# Variants of a minibinder against a Pseudomonadota acetyltransferase

Target, an acetyltransferase from Pseudomonadota: MNHIISNTAVISPKADIEISNSGLKLYIDDHTVIDAFVKIKFSGFADIRIGRRCYINSGCVLYCGNGITMGDNVIIAANCTFAGINHAYSNHKIPIRDQGFLPSKGGILIENDVWIGAGCVFLDGAVVRSGCVIAANSLIKGECKSNGIYAGAPAQFLRYR

Starting binder: DNEIYRELRRLGLTKEEIKRIGLELIEEARRRYPELLEPDDEAVLEWEETFRNPGRYTDGQLLWALANFIQRYRGLARAHRRRRRRRRR

Predicted starting complex, target first:
Amino acid sequence: MNHIISNTAVISPKADIEISNSGLKLYIDDHTVIDAFVKIKFSGFADIRIGRRCYINSGCVLYCGNGITMGDNVIIAANCTFAGINHAYSNHKIPIRDQGFLPSKGGILIENDVWIGAGCVFLDGAVVRSGCVIAANSLIKGECKSNGIYAGAPAQFLRYR
Amino acid sequence: DNEIYRELRRLGLTKEEIKRIGLELIEEARRRYPELLEPDDEAVLEWEETFRNPGRYTDGQLLWALANFIQRYRGLARAHRRRRRRRRR
Repeated sequence: MNHIISNTAVISPKADIEISNSGLKLYIDDHTVIDAFVKIKFSGFADIRIGRRCYINSGCVLYCGNGITMGDNVIIAANCTFAGINHAYSNHKIPIRDQGFLPSKGGILIENDVWIGAGCVFLDGAVVRSGCVIAANSLIKGECKSNGIYAGAPAQFLRYR
Repeated sequence: DNEIYRELRRLGLTKEEIKRIGLELIEEARRRYPELLEPDDEAVLEWEETFRNPGRYTDGQLLWALANFIQRYRGLARAHRRRRRRRRR
């Protein structure tokens, strides 16, 4: 197994973690929990890094894409999607599948001490700063400022916590 | 495409090499497939900006951009062949 997973992390046997054909790695630090039916896929070019004491709830899908970096103490509710990669689609003369993926906007960054509600979607370039609360069913494609509460599709600042 | 990316990664290209190759491929695509590739194609402009500014990006970002433009180039070539076959009928 080419992944680097702390021996204190708890990975459900019902989670589905791909082995990368490109040598990409999943890093999981101490005391992090990966719940049942989480899918981690290496369909991009960058590693997935998850810090200490995180909880990734059932049904979440993590596509490595342009990279996923999570800090410590991140709580992610069920059925969130980390989809940090975009097909090119603007040429009407060739099929979308033949247009490739757009250049990276930096992947997805979730800093420390973040609570993410159920059913959220994160796109390439999303940055969730420390202390944020992300309401359920939000679409995150830009920066969520420290200690902010964000909601909606696309997510908008509601107030500081 | 992961396969193209893996092949390119083995070459150990520098940022300057990726820049040169990427810009040359864009220029070649514009020259060879003008009927299929508009000069103001939003995605191609993003690739071009990326290759022209390699210092703004990591090695991985640059290499990924190159791998995906190669995939686009192959797509243009396939579409070109299909158009030629239809015209000959």

The structures and binding effects described here, however plausible, were predicted rather than measured.

## G60D/R72Q/G75D/L76M

The variant G60D/R72Q/G75D/L76M was far inferior by the score to the starting design, which remained the baseline. In the binder's fourth helix, Gly60 had grazed target Phe45, and Gly75 target Ile94 and Asp98, while Arg72 and Leu76 had rested on target Gln99 and Ile94, respectively. The variant could not be placed reliably. Aspartates beside nonpolar or acidic residues may have been unfavorable, but no single swap could be blamed.

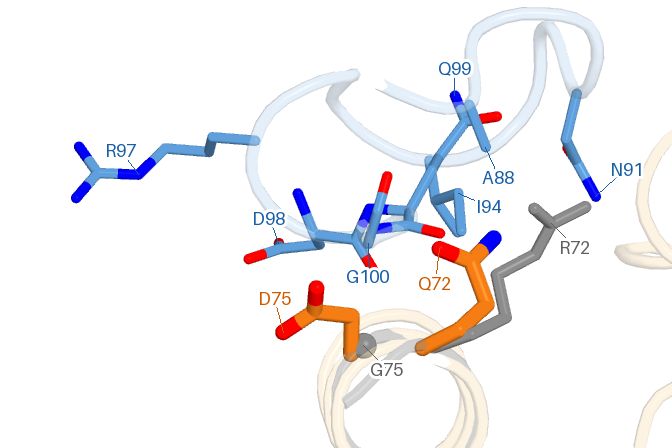
R72Q and G75D laid onto the earlier pose near target Ile94, Asp98 and Gln99, with old side chains gray, new ones orange and target residues blue. Dashes in these pictures mark polar contacts in a single prediction; the text follows the consensus of the predictions, so the two can differ.

## Y5F/L36V

Y5F/L36V left computed binding about level and was not adopted. In the binder's first helix, Phe5 lay against target Phe45 as tyrosine had. Loop residue Val36 preserved leucine's backbone hydrogen bond to target Asn91 and its contact with target Lys93. Binder Trp47 gained a contact with target Ala88, without evident benefit.

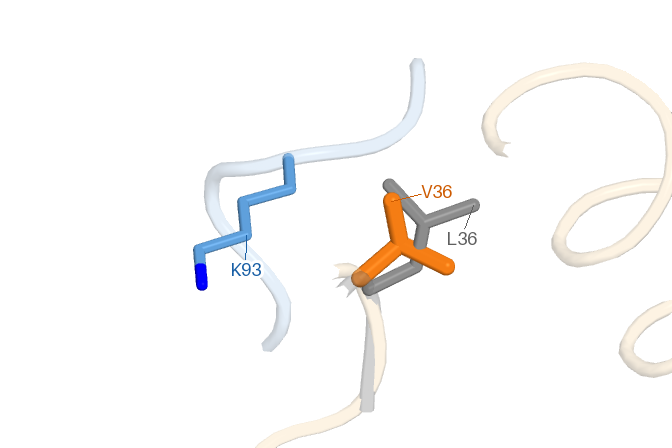
L36V beside target Lys93.

## E46Y/W47I/N68M/Q71L

With E46Y/W47I/N68M/Q71L, computed binding went down sharply, and the baseline stood. Binder Glu46 and Trp47, in the third helix, had leaned on target Pro103. Binder Asn68 and Gln71 had hydrogen-bonded to the target backbone at Phe101 and Arg97, respectively. Methionine and leucine could not have donated such bonds, a possible cause, although four simultaneous swaps and an uncertain pose left the question open.

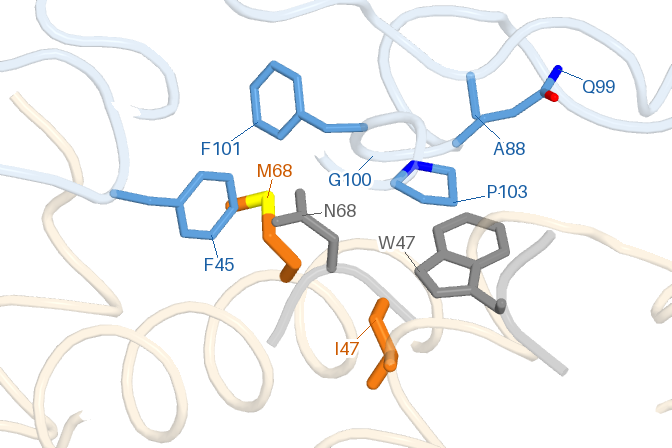
N68M and W47I with target Ala88, Gly100, Phe101 and Pro103.

## L36V/Q61E

L36V/Q61E was superior by the score and became the baseline. Binder Val36 kept the contacts of leucine, and Trp47 again reached target Ala88. In the fourth helix, Glu61, like glutamine, touched target Phe45 and Ser104 and hydrogen-bonded to the serine. A carboxylate may have accepted that bond more strongly than an amide, but this variant did not separate the two swaps.

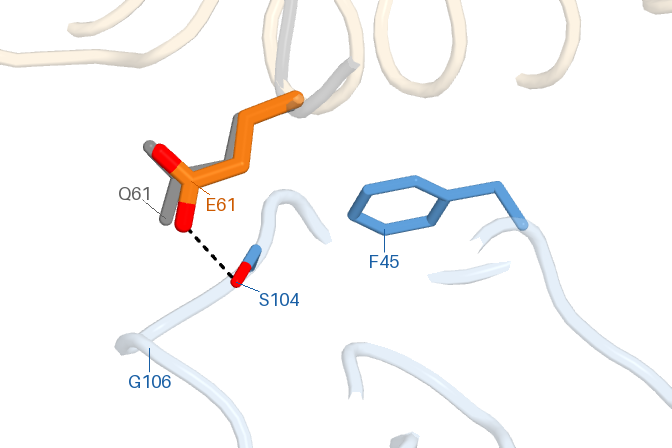
Q61E with target Phe45, Ser104 and Gly106.

## N68F

The single swap N68F was far inferior by the score and was discarded. Binder Asn68 had fitted against target Gly100 and Phe101, hydrogen-bonding to the latter's backbone. With phenylalanine, no dependable pose emerged. The site probably required a small polar side chain, whereas the ring added bulk and offered the backbone no partner.

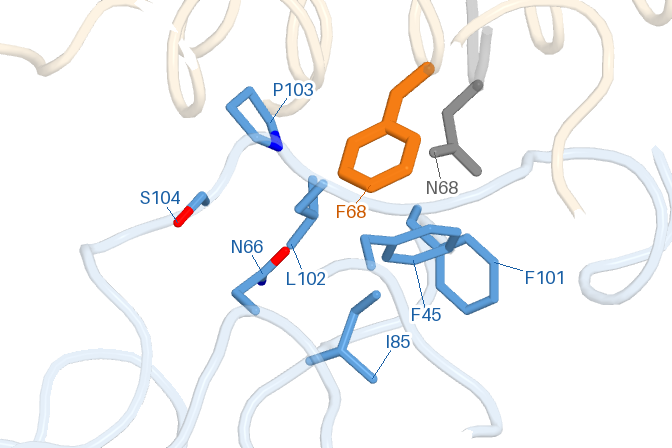
N68F among target Phe45, Ile85, Phe101 and Pro103.

## Q71Y

Computed binding went up with Q71Y, which was carried forward. Binder Tyr71 retained glutamine's hydrogen bond to the backbone of target Arg97 and also lay against target Asp98 and Gly100. The ring plausibly helped by covering more surface without sacrificing the polar contact. Elsewhere, binder Ala79 met target Ile94, and binder Asp1 lost a backbone hydrogen bond with target Phe42.

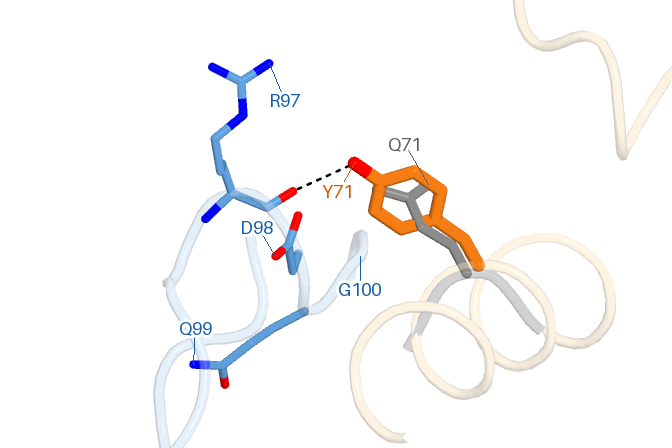
Q71Y alongside target Arg97, Asp98, Gln99 and Gly100.

## E61Q

The reversion E61Q was inferior by the score, so the binder kept Glu61. Both side chains touched target Phe45 and Ser104 and hydrogen-bonded to Ser104, leaving the difference unexplained by contacts. Because the two were nearly identical in shape, this isolated swap suggested that the negative charge mattered.

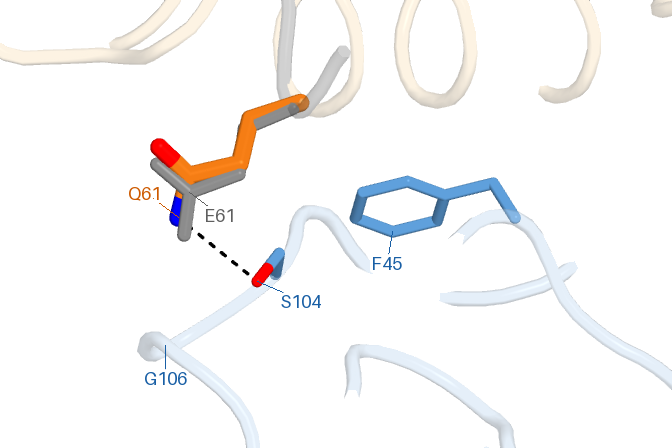
E61Q with target Phe45, Ser104 and Gly106.

## D1S

D1S made no appreciable difference to the score and was not retained. In the baseline model, the binder's N-terminal Asp1 had hydrogen-bonded to target Ser20, Ser22 and the Asn21 backbone, whereas Ser1 made no persistent contact. Bonds from a presumably mobile chain end appeared to be worth little.

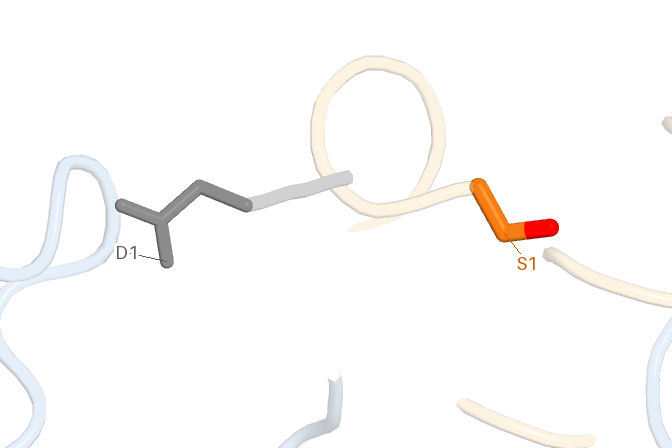
D1S, with the old binder laid onto the new pose and no target residue near enough to draw.

## R72F

R72F proved superior by the score and entered the baseline. Binder Arg72 had rested on target Gln99 and hydrogen-bonded to its backbone. Phe72 gave up that bond but spread across target Asn91, Ile94 and Gln99, while binder Ala79 lost touch with Ile94. Broader packing by the aromatic ring apparently outweighed both losses.

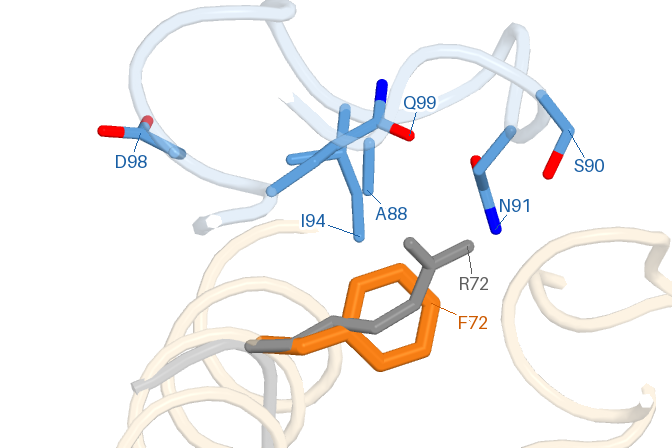
R72F among target Asn91, Ile94 and Gln99.

## W64G

Computed binding went down steeply with W64G, and tryptophan was kept. From the fourth helix, binder Trp64 had nestled against target Gly44, Phe45, Ile85 and Phe101; glycine only grazed Phe45. Binder Trp47 and Glu61 also lost their contacts with target Ala88 and Phe45, respectively. Removing the indole probably emptied a hydrophobic site and loosened the surrounding interface.

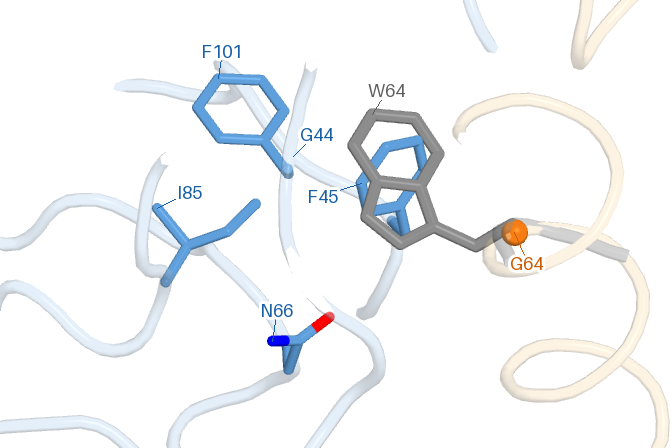
W64G with target Gly44, Phe45, Ile85 and Phe101.

## D41S/E42N/Y57H/N68V

The combination D41S/E42N/Y57H/N68V was far inferior by the score and was dropped. Binder Asp41 had hydrogen-bonded to target Ser90, while Glu42 and Tyr57 had only brushed target Ser90 and Ser104, respectively. The variant had no trustworthy pose. As with methionine and phenylalanine, valine removed the amide linking Asn68 to the target's Phe101 backbone, a plausible cause, although the other swaps may have contributed.

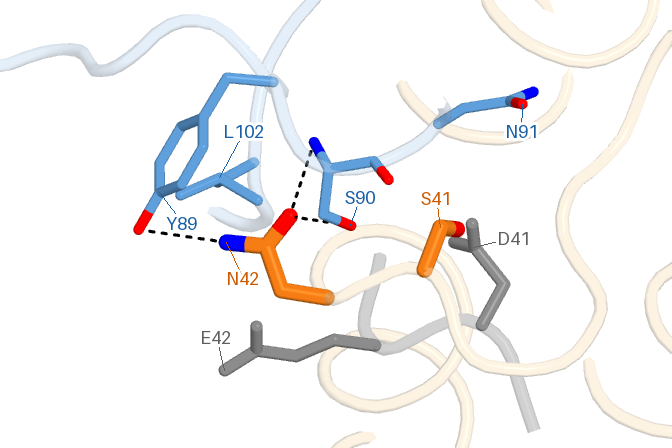
E42N and D41S near target Tyr89, Ser90 and Asn91.

## Y5F

Y5F alone was about equal to the baseline by the score, and Tyr5 stayed. Either ring on the binder sat against target Phe45, suggesting that the hydroxyl group was dispensable.

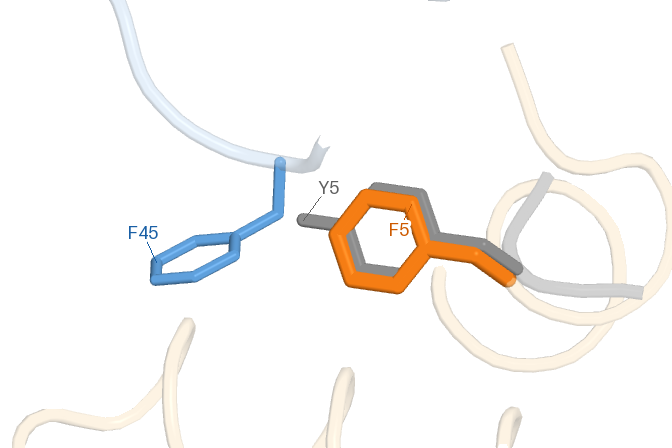
Y5F beside target Phe45.

## R82Q

After R82Q, computed binding was essentially unchanged, and the swap was set aside. Binder Arg82, late in the fourth helix, had hydrogen-bonded to the backbone of target Lys93, while the shorter glutamine found no lasting partner. A bond made by so flexible a side chain may have added little.

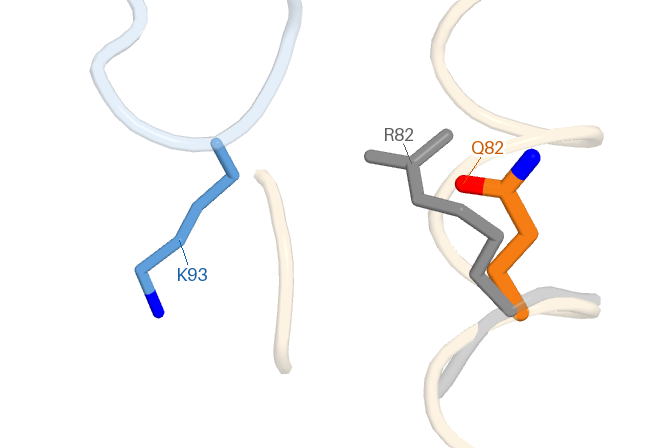
R82Q near target Lys93.

## N2L/G75A

N2L/G75A scored about the same as the baseline and did not replace it. Binder position 2 made only glancing contacts with either side chain. Ala75 settled against target Ile94 and Asp98, which glycine had scarcely reached. Losses elsewhere may have offset this: binder Arg6 left target Ser22, binder Phe72 left target Ile94, and binder Arg78 lost its salt bridge to target Asp98.

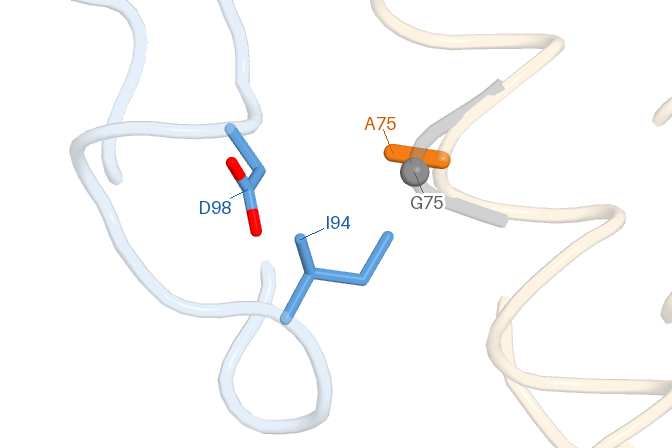
G75A with target Ile94 and Asp98.

## Y5F/A43D/G60A/Y71F

Computed binding held steady with Y5F/A43D/G60A/Y71F, and none of the swaps was kept. Binder Asp43 preserved alanine's backbone hydrogen bond to target Ser90, adding bonds to target Tyr89 and Ser90 and packing that extended to target Ala88 and Leu102. Binder Phe5 stayed on target Phe45, now joined by Ala60. Binder Phe71 covered target Asp98, Gln99 and Gly100 but lost the bond to target Arg97. Gains and losses may have cancelled, or each may have been small.

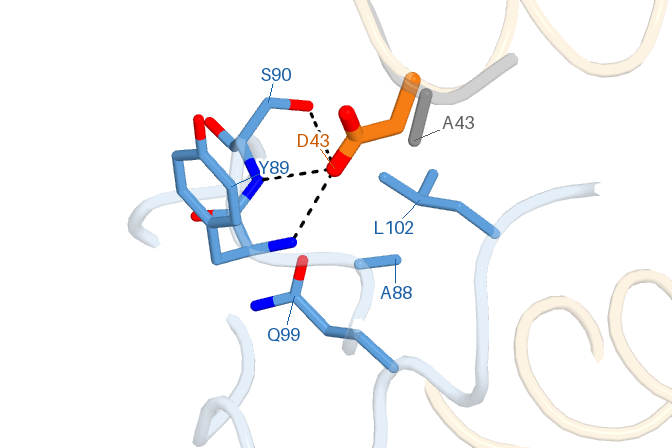
A43D with target Ala88, Tyr89, Ser90 and Leu102.

## Y5K

Y5K was inferior by the score, leaving the baseline in place. Unlike tyrosine or phenylalanine, lysine hardly reached target Phe45. Binder Arg6 and Arg9 also lost their contacts with target Ser22, as did binder Trp64 with target Gly44. An aromatic ring here seemed to help seat the first helix.

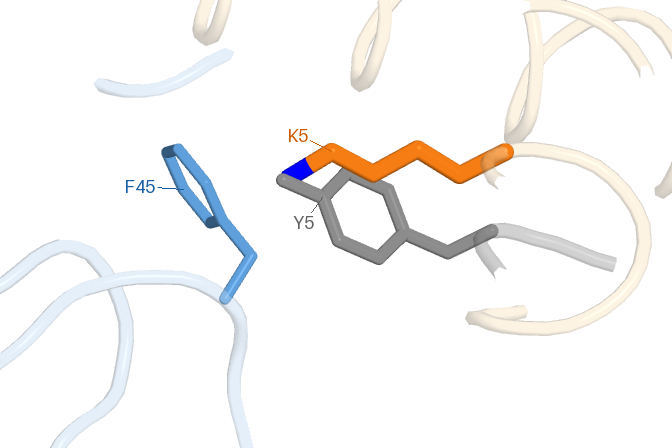
Y5K beside target Phe45.

## D1S/N2L/F72Y/G75A

With D1S/N2L/F72Y/G75A, computed binding went up, and the variant became the baseline. Binder Tyr72 still lay against target Asn91 and Gln99, gaining a hydrogen bond to Asn91 while leaving Ile94. Binder Ala75 met target Ile94 and Asp98, Leu2 rested on target Ser22, and Ser1 grazed target Gly100. Binder Val36 and Trp47 lost contact with target Lys93 and Ala88, respectively. The earlier neutrality of D1S and N2L/G75A made the new hydroxyl a candidate explanation, but F72Y was never tested alone, and the swaps may have acted together.

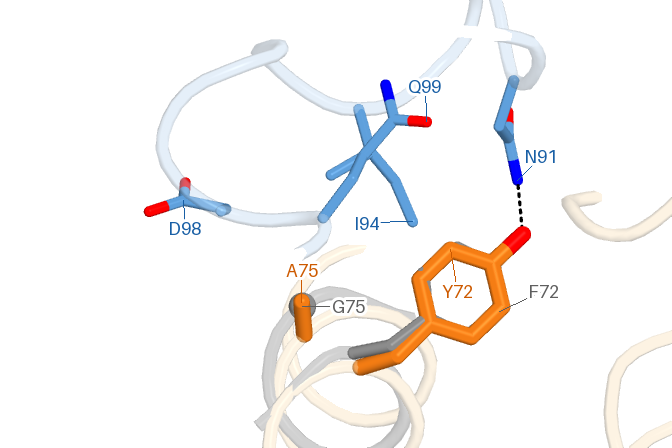
F72Y and G75A with target Asn91, Ile94, Asp98 and Gln99.

## D1S/N2L/L36V/Q61E/Q71Y/R72Y/G75A

These accumulated swaps gave the best design overall, which was far superior to the start by the score and had a confidently predicted interface.

Final binder: SLEIYRELRRLGLTKEEIKRIGLELIEEARRRYPEVLEPDDEAVLEWEETFRNPGRYTDGELLWALANFIYYYRALARAHRRRRRRRRR

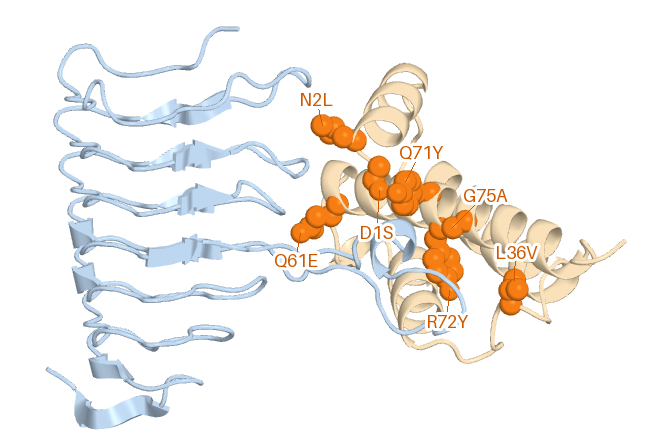
The final complex, with the target pale blue, the binder pale orange and side chains that differ from the start as orange spheres.

The predictions favored a binder whose fourth helix carried the interface against a target surface made largely of loops. They called for a large hydrophobic side chain, Trp64, against target Phe45, Ile85 and Phe101, and a small hydrogen-bonding one, Asn68, at the Phe101 backbone. Glutamate was preferred to glutamine at binder position 61, beside target Ser104. Aromatic rings suited binder positions 71 and 72, where the final tyrosines also bonded to target Arg97 and Asn91, respectively. At binder position 5, either tyrosine or phenylalanine served against target Phe45.

Swaps at binder positions 1 and 82 barely affected computed binding, and alanine was tolerated at 60 and 75 within combinations. The predictions disfavored stripping away the Trp64 side chain, placing lysine at position 5, and every variant that replaced Asn68. Aspartate at 60 or 75 also warranted caution, although it was tested only alongside other swaps.